User: The target is a putative pinE invertase/site-specific DNA recombinase from Enterobacteriaceae.
Target sequence: MLIGYVRVSTNDQNTDLQRNALNCAGCELIFEDKISGTKSERPGLKKLLRTLSAGDTLVVWKLDRLGRSMRHLVILVEELRERGVNFRSLTDAIDISTSMGRFFFYVMGALAEIEFQD
Starting binder, a 69-residue minibinder: SFVASLRTLLQFMRGVLDRMKARQEARAAAAEGASEEEHREMRRRREMRLMLEALFDGLLPIYEALAAQ

Co-folded model of the target and the binder:
């Protein structure tokens, strides 16, 4: 099943764009977190991760809605892969279920690691 | 698609390279009195960035040609 995740602001016009894109992609469930002040808690994401089963696909509008850094995204995607869960980012055109998508994702991960060590 | 994924990679790579360049230039400007070992490490890091810049420069026209189709 396709399960969507959004991060929204109370004043962000992108909220409707994210939900519409996820619905058009065929997401049957959408979990949500709010961007609030200095807080970085993500209870919606935690609930989503507990709901995921092997064969599901986590879908986001952009990579930056899911994680704060490419390094953190690599860790999360590896955990999903161990659980048999696929990952897709719509506007970034990244789909981990394909060899091409995995290649581009891990090249970005390697670049992020090079930058971190610099 | 391949073209869209390549665009994402190039955009991400541009950001990484710009931040590395800015950091390396700031470090070089503050390096009065740095040891020979420190200068050697700074040159090594600069050379790595320049190789990645060359890779970006080689990939960009390929993306542009594909995107124009």
């Amino acid at each position: 099943m396709l399960i969507g995740y959004v991060r929204v602001s109370t004043n962000d016009q992108n909220t409707d764009l994210q939900r519409n894109a996820l619905n058009c992609a065929g997401c049957e469930l959408i979990f949500e977190d709010k961007i609030s002040g200095t807080k970085s808690e993500r209870p919606g994401l935690k609930k989503l991760l507990r709901t995921l089963s092997a064969g599901d696909t986590l879908v986001v509008w952009k990579l930056d809605r899911l994680g704060r850094s490419m390094r953190h995204l690599v860790i999360l995607v590896e955990e999903l892969r161990e659980r048999g869960v696929n990952f897709r980012s719509l506007t970034d055109a990244i789909d981990i279920s394909t060899s091409m998508g995995r290649f581009f994702f891990y090249v970005m991960g390697a670049l992020a690691e090079i930058e971190f060590q610099d | 698609s391949f073209v869209a994924s390549l665009r994402t990679l190039l955009q991400f790579m541009r950001g990484v390279l710009d931040r590395m360049k800015a950091r390396q230039e700031a470090r070089a400007a503050a390096a009065e009195g740095a040891s020979e070992e420190e200068h050697r490490e700074m040159r090594r890091r600069r050379e790595m960035r320049l190789m990645l810049e060359a890779l970006f420069d080689g990939l960009l026209p390929i993306y542009e040609a594909l995107a124009a189709q």
The structures and effects discussed here are all computed, judged at the modelled binding interface, and none has been measured. Claim: the mutant with Ser1 to Asp, Leu6 to Phe and Arg19 to Tyr and the current lead, here the starting binder, are predicted to bind the target about equally. True or false?

Advisor: Ser1, in the loop before helix 1, only grazes the target's Ala93. Leu6, early in helix 1, rests on the target's Phe104, and Arg19, further along that helix, forms a salt bridge with the target's Glu115. The claim is false: the mutant is predicted to bind far worse, so the starting binder stays in the lead. The model gives no placement reliable enough to read new contacts from. Tyr carries no positive charge to offer Glu115, which may contribute, but the three swaps can't be separated.

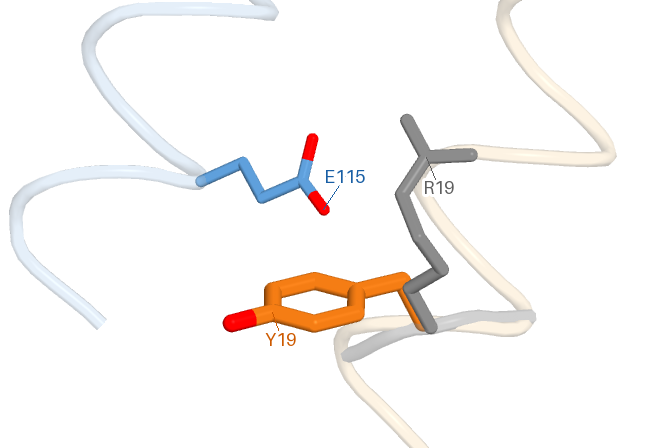
Arg19 to Tyr beside the target's Glu115, with the old side chain gray, the new one orange and the target blue. In every panel, a dashed line is a polar contact in that particular model; a bond that most other predictions lack is treated as absent in the text.

User: Does Arg7 to Ile tighten or loosen the modelled complex?

Advisor: Arg7 is in helix 1 and has no steady contact with the target. The swap is predicted to loosen the complex, by a large margin, and isn't kept. No trustworthy pose comes out for Ile7. Since Arg7 wasn't touching the target in a lasting way, the contacts don't explain the loss.

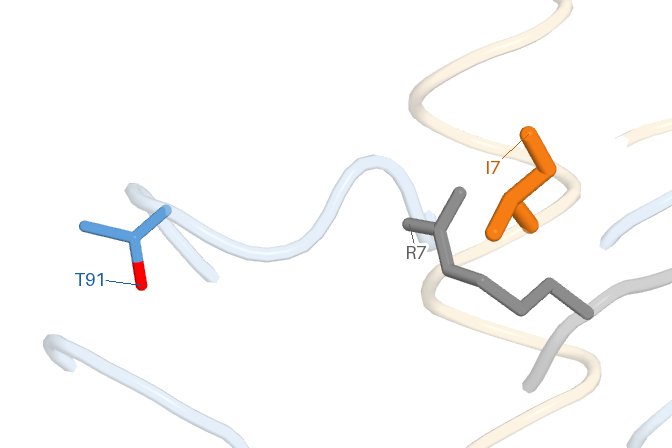
Arg7 to Ile, with the target's Thr91 drawn.

User: Next, Leu9 to Phe, Val16 to Phe and Met20 to Tyr together. Pick the right word for this mutant's predicted binding: stronger or weaker?

Advisor: All three sit in helix 1. Leu9 packs against the target's Phe104 and Val107, Val16 against its Glu115, and Met20 against its Glu115 and Asp118. The word is weaker, and by a lot in the prediction, so the current lead stands. The new side chains can't be placed with confidence. Each swap brings in a bulky aromatic ring, and crowding is a plausible cause, though nothing here shows which ring matters.

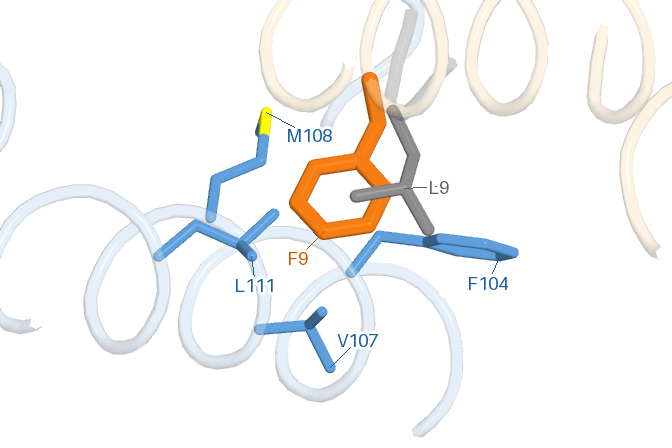
Leu9 to Phe, with the target's Phe104, Val107, Met108 and Leu111 drawn.

User: Claim: the Ala4 to Tyr mutant and the current lead are predicted to bind about equally. True or false?

Advisor: Ala4, near the start of helix 1, makes only slight contact with the target's Asp92 and Ala93. False: the mutant is predicted to bind worse, a plain drop, and the swap is dropped. Tyr4 makes the same slight contacts, while the binder's Arg27 gains a side-chain hydrogen bond to the backbone of the target's Asp118. Those contacts don't account for the drop.

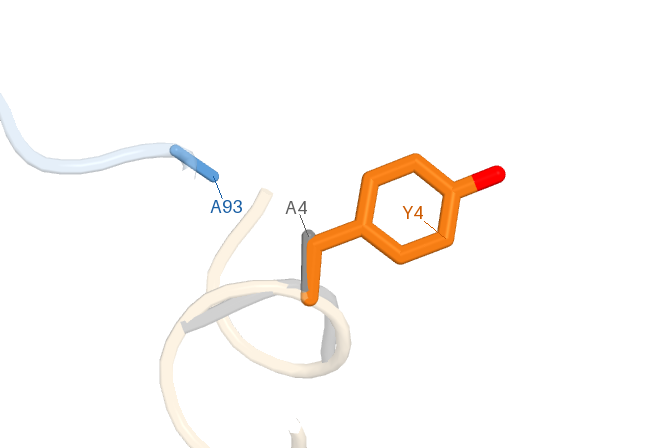
Ala4 to Tyr, with the target's Ala93 drawn.

User: Does Leu52 to Val tighten or loosen the modelled complex?

Advisor: Leu52 is in helix 2, where it packs against the target's Leu111 and Ile114. The swap is predicted to loosen the complex greatly, so Leu52 stays. The model finds no dependable position for Val52. Val is greasy too, but smaller, so it probably fills less of the space beside those two residues.

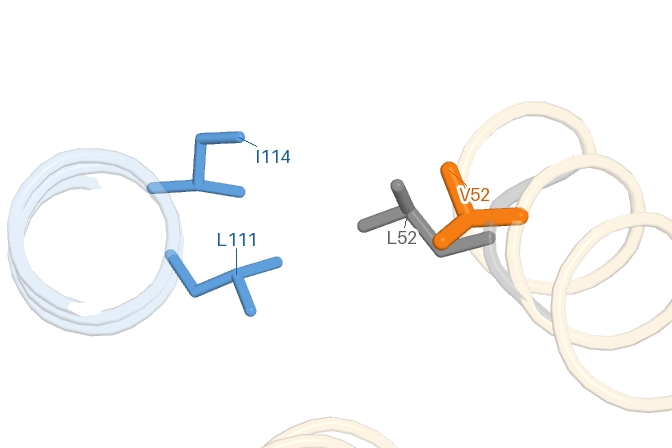
Leu52 to Val, with the target's Leu111 and Ile114 drawn.

User: Now Leu9 to Met, Phe12 to Ile and Met13 to Arg in one mutant. Is its predicted binding stronger or weaker?

Advisor: These are helix 1 residues on a greasy part of the target. Leu9 meets the target's Phe104 and Val107, Phe12 its Met70, Met108 and Leu111, and Met13 its Leu111. Weaker, and far so in the prediction; none of the three is kept. The resulting pose is too uncertain to interpret. Putting a charged Arg where Met13 met Leu111 is a likely problem, but the swaps came together and their shares are unknown.

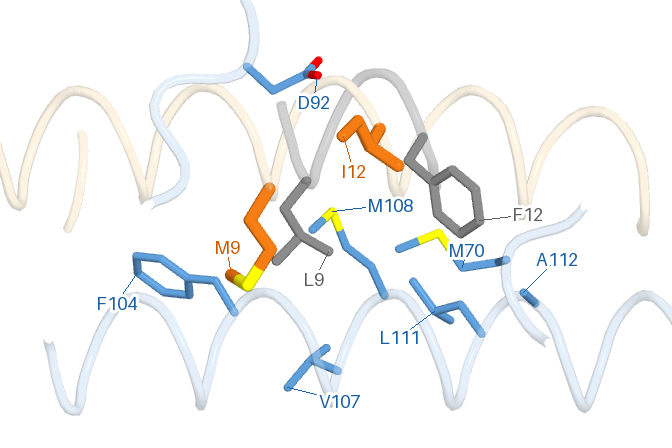
Leu9 to Met and Phe12 to Ile, with the target's Met70, Asp92, Phe104, Val107, Met108, Leu111 and Ala112 drawn.

User: Claim: the Val16 to Asn mutant and the current lead are predicted to bind about equally. True or false?

Advisor: Val16, midway along helix 1, packs against the target's Glu115. False: the mutant is predicted to bind far worse, and Val16 remains. Asn16's contacts can't be read with any certainty. Asn is polar where Val is greasy, so the swap may give up favorable burial at this spot.

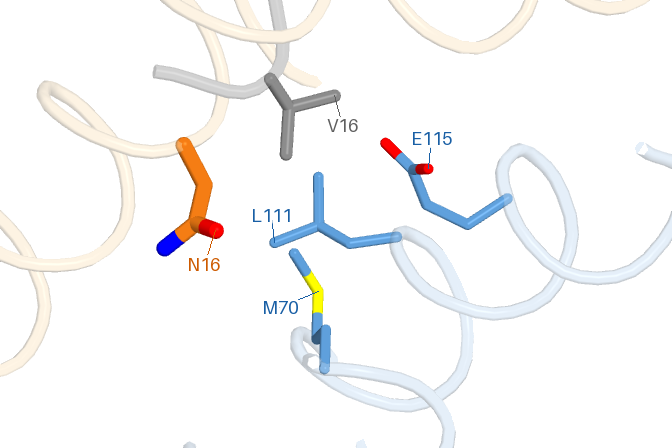
Val16 to Asn, with the target's Met70, Leu111 and Glu115 drawn.

User: Do Ser5 to Thr, Phe12 to Leu and Leu52 to Val together tighten or loosen the modelled complex?

Advisor: In helix 1, Ser5 hydrogen-bonds through its side chain to the backbone of the target's Ala93 and packs on its Phe104, while Phe12 covers the target's Met70, Met108 and Leu111. In helix 2, Leu52 lies on Leu111 and Ile114. The complex is predicted to loosen severely, and the lead is unchanged. No new contact can be trusted. Leu52 to Val was predicted to be very costly alone, so it may well contribute; the effects of the other two swaps stay unresolved.

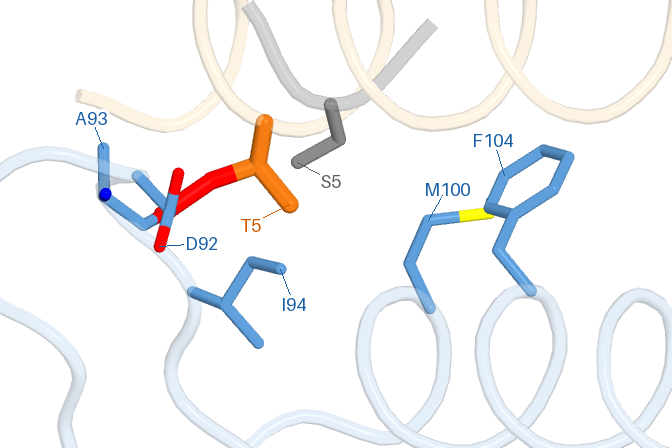
Ser5 to Thr, with the target's Asp92, Ala93, Ile94, Met100 and Phe104 drawn.

User: And Ser5 to Pro alone: is predicted binding stronger or weaker?

Advisor: Ser5 starts with that side-chain hydrogen bond to the backbone of the target's Ala93, plus packing on Phe104. Stronger: the mutant is predicted to bind clearly better, and it becomes the current lead, carrying Pro5 forward. Pro5 loses the hydrogen bond but packs against both Ala93 and Phe104. Its greasy ring probably suits these nonpolar neighbors better than Ser's small polar group.

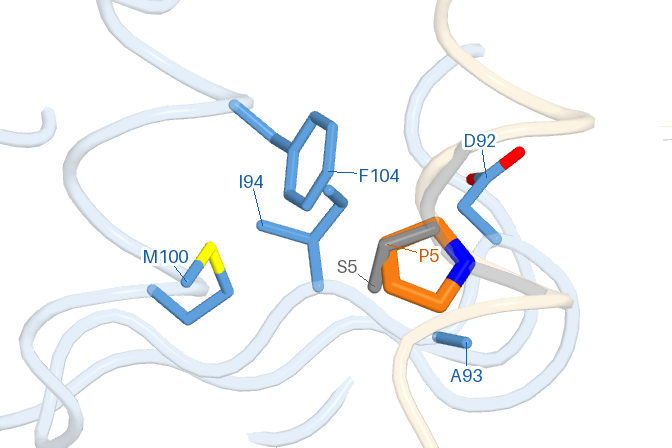
Ser5 to Pro, with the target's Asp92, Ala93, Ile94, Met100 and Phe104 drawn.

User: Claim: adding Ala4 to Gly, Arg27 to Ile and Arg45 to Glu gives a mutant predicted to bind about as well as the current lead. True or false?

Advisor: Ala4 lightly touches the target's Asp92 and Ala93. Arg27, late in helix 1, has a salt bridge with the target's Asp118 and a side-chain hydrogen bond to that residue's backbone. Arg45, in helix 2, has weak contact with the target's Gln117 and Asp118. False: predicted binding is far worse, and the Pro5 design keeps the lead. The model commits to no clear pose. The swaps remove positive charge near Asp118 and add a negative one, a likely source of trouble, though not one that can be pinned to a single swap.

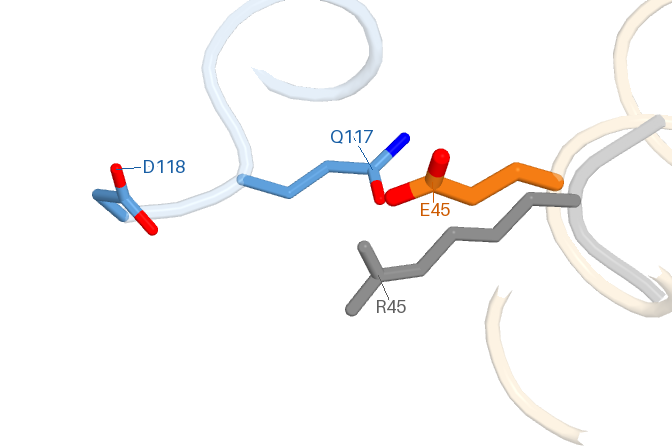
Arg45 to Glu, with the target's Gln117 and Asp118 drawn.

User: Does Arg27 to Gly alone tighten or loosen the modelled complex?

Advisor: Arg27 holds the target's Asp118 by a salt bridge and by a hydrogen bond to its backbone. The swap is predicted to loosen the complex by a wide margin, so Arg27 is retained. Gly27 has no lasting contact with the target. The binder's Arg23 picks up a salt bridge with Asp118, but this apparently doesn't make up for the lost Arg27 side chain.

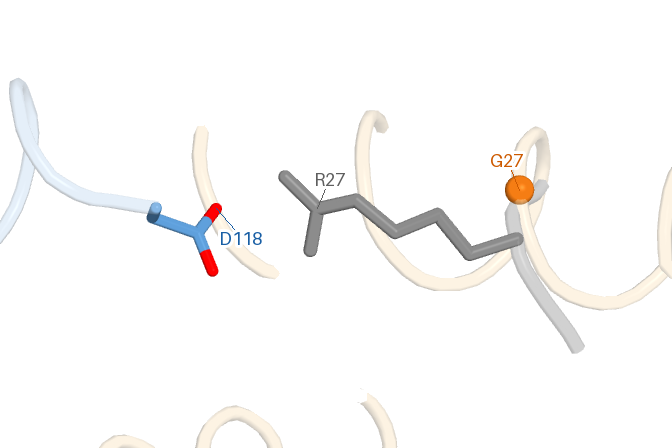
Arg27 to Gly, with the target's Asp118 drawn.

User: Take Ala4 to Asn, Leu6 to Asn and Arg45 to Tyr together. Stronger or weaker predicted binding?

Advisor: Ala4 brushes the target's Asp92 and Ala93, Leu6 packs on its Phe104, and Arg45 lightly meets its Gln117 and Asp118. Weaker, again by a large predicted margin, and the lead doesn't change. The new contacts are too uncertain to describe. Polar Asn6 is probably a poor partner for the Phe104 ring, but the grouping prevents a firm verdict on any one swap.

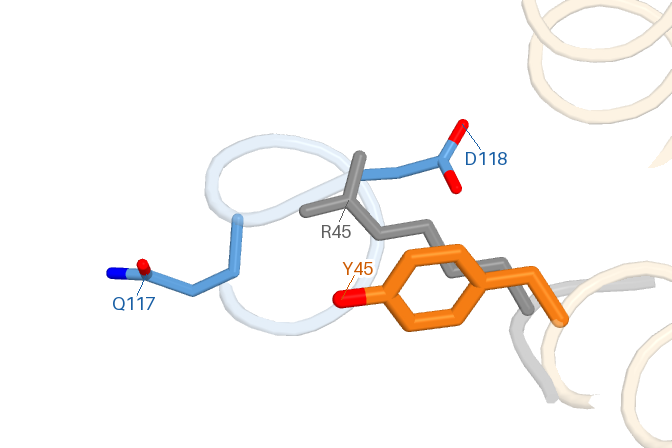
Arg45 to Tyr, with the target's Gln117 and Asp118 drawn.

User: Claim: the mutant with Met20 to Leu, Met48 to Arg and Gly58 to Glu and the current lead are predicted to bind about equally. True or false?

Advisor: Met20, in helix 1, packs on the target's Ile114, Glu115 and Asp118. Met48 and Gly58, both in helix 2, have no steady contact with it. False: the mutant is predicted to bind better, a clear gain, and all three swaps join Pro5 in the current lead. Leu20 keeps Glu115 and Asp118, Arg48 now packs on Ile114, and Glu58 still has no steady contact. The binder's Arg23 also gains a side-chain hydrogen bond to the backbone of Glu115. These new contacts may help, but the gain belongs to the group.

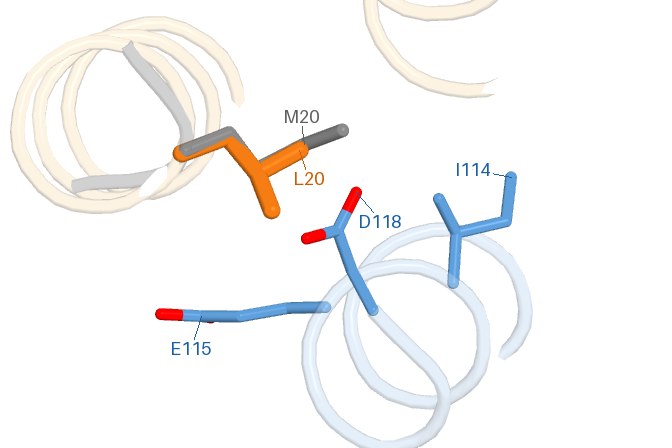
Met20 to Leu, with the target's Ile114, Glu115 and Asp118 drawn.

User: Does Arg19 to His tighten or loosen the modelled complex?

Advisor: Arg19 forms a salt bridge with the target's Glu115. The swap is predicted to loosen the complex markedly, so Arg19 stays. His19 has no reliably modelled contacts. His is shorter and mostly uncharged at neutral pH, so it is probably a weaker partner for an acidic residue.

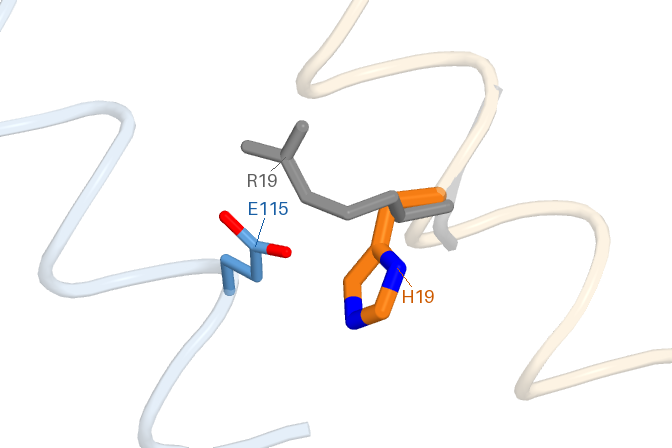
Arg19 to His, with the target's Glu115 drawn.

User: Thr8 to Ile: stronger or weaker predicted binding?

Advisor: Thr8, in helix 1, makes a side-chain hydrogen bond to the backbone of the target's Asp92 and packs on Asp92 and Met108. Weaker, and very much so in the prediction; Thr8 is kept. The pose for Ile8 isn't dependable. Ile is similar in size, but its side chain can't hydrogen-bond, so losing that bond is the likely cost.

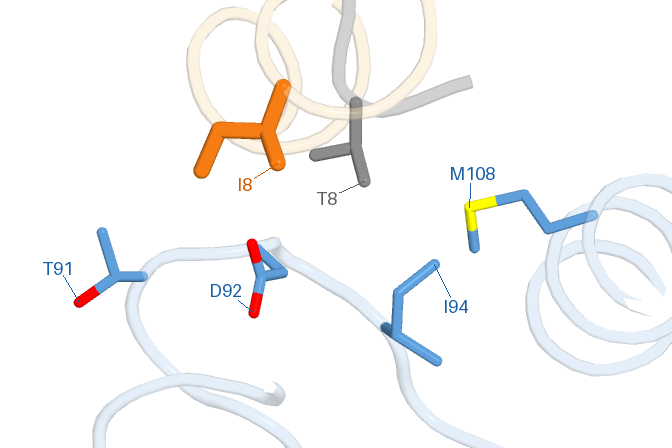
Thr8 to Ile, with the target's Thr91, Asp92, Ile94 and Met108 drawn.

User: Claim: the mutant with Thr8 to Arg, Leu9 to Val and Leu20 to Lys and the current lead are predicted to bind about equally. True or false?

Advisor: Thr8 bonds to the backbone of the target's Asp92 and packs on Met108, Leu9 sits against Phe104 and Val107, and Leu20 against Glu115 and Asp118. False: the mutant is predicted to bind far worse, and the lead holds. No contact of the new residues can be relied on. Lys20 would put a positive charge near two acidic residues, yet any benefit from that doesn't rescue the group.

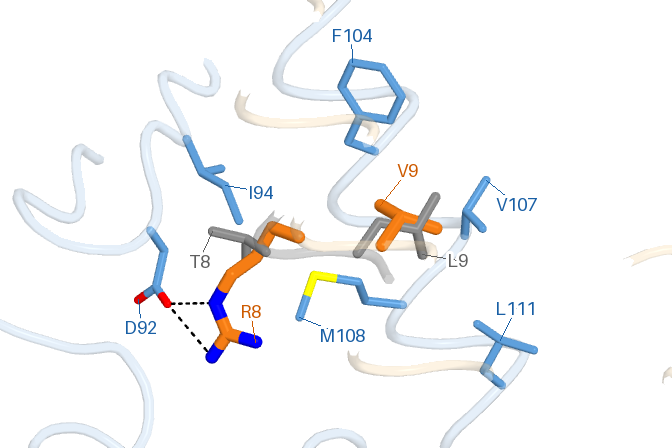
Leu9 to Val and Thr8 to Arg, with the target's Asp92, Ile94, Phe104, Val107, Met108 and Leu111 drawn.

User: Does Leu9 to Ala alone tighten or loosen the modelled complex?

Advisor: Leu9 packs on the target's Phe104 and Val107. The complex is predicted to loosen badly, and Leu9 is retained. Ala9 has no pose worth reading. Its much smaller side chain probably leaves those greasy residues poorly covered.

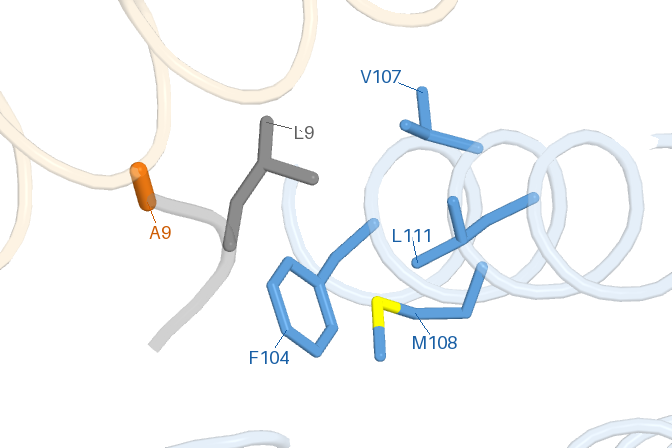
Leu9 to Ala, with the target's Phe104, Val107, Met108 and Leu111 drawn.

User: What about Pro5 back to Ser: stronger or weaker predicted binding?

Advisor: Pro5 packs on the target's Ala93 and Phe104. Weaker, by a large predicted margin, so Pro5 stays. Ser5's contacts are unclear in this background. The result agrees with the earlier gain from Ser to Pro, and losing greasy contact is again the likely reason.

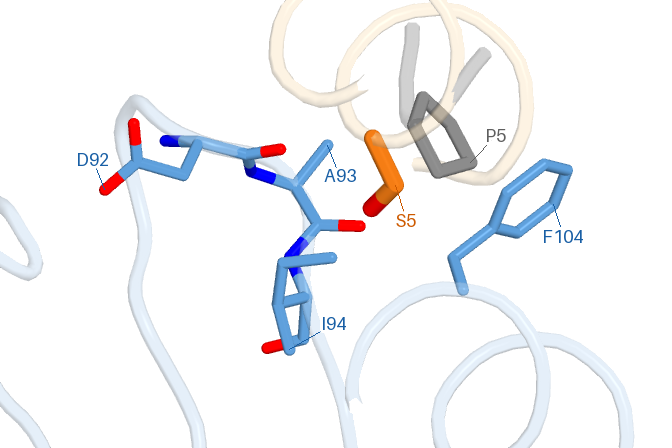
Pro5 to Ser, with the target's Asp92, Ala93, Ile94 and Phe104 drawn.

User: Claim: the mutant with Pro5 to Gln, Thr8 to Phe and Leu20 to Tyr and the current lead are predicted to bind about equally. True or false?

Advisor: Pro5 covers the target's Ala93 and Phe104, Thr8 bonds to the backbone of Asp92 and packs on Met108, and Leu20 packs on Glu115 and Asp118. False: predicted binding is far worse, and none of these swaps is kept. The model offers no firm placement. Phe8 can't replace Thr8's side-chain hydrogen bond, a probable part of the loss, but the shares remain unknown.

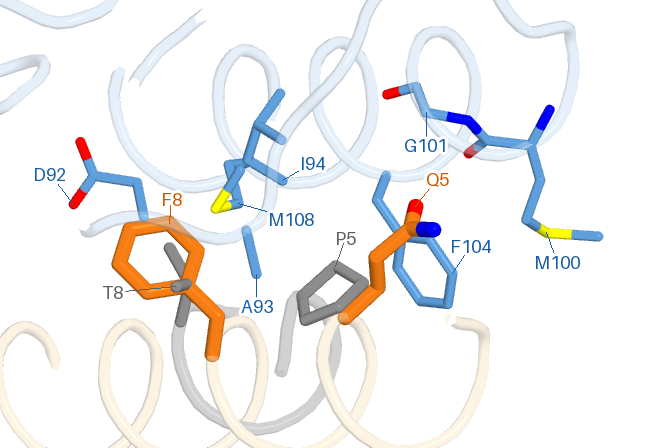
Thr8 to Phe and Pro5 to Gln, with the target's Asp92, Ala93, Ile94, Met100, Gly101, Phe104 and Met108 drawn.

User: Which design is best overall?

Advisor: The one carrying Ser5 to Pro, Met20 to Leu, Met48 to Arg and Gly58 to Glu. It is predicted to bind far better than the starting binder.
Best design: SFVAPLRTLLQFMRGVLDRLKARQEARAAAAEGASEEEHREMRRRRERRLMLEALFDELLPIYEALAAQ

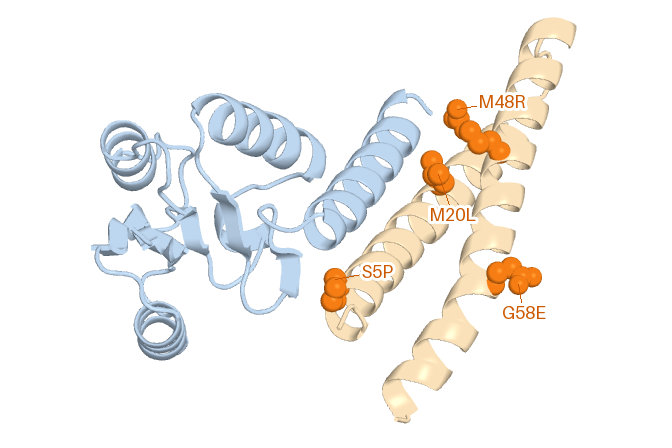
The whole final complex, with the target pale blue, the binder pale orange and the side chains that differ from the start as orange spheres.

User: So what does this target want from a binder?

Advisor: The predictions favor a greasy first half of helix 1. Pro5, Leu6, Leu9, Phe12 and Met13 lie along the target's Ala93, Phe104, Val107, Met108 and Leu111, with Phe12 also reaching Met70. Pro at 5 is supported in both directions against Ser, and trimming Leu9 to Ala is costly. Swaps at 6, 12 and 13 were only tried in groups, so their separate worth is less certain. From helix 2, Leu52 adds packing on Leu111 and Ile114, where even Val is predicted to be too little.

Within that stretch, position 8 needs a small side chain that can hydrogen-bond to the backbone of Asp92, as Thr does. Val16 should stay greasy rather than become Asn.

Toward the end of helix 1, the target turns acidic at Glu115 and Asp118. Arg19 and Arg27 are each predicted to matter on their own, and Arg23 adds contacts beside them. Leu20 and Arg48 came in with a favorable group, so their individual value is open, as is that of Arg45.

What to avoid: shrinking the greasy contacts, removing Thr8's hydrogen bond, or taking positive charge away from the acidic end. Tyr at 4 and Ile at 7 are also predicted to hurt, for reasons the contacts don't show.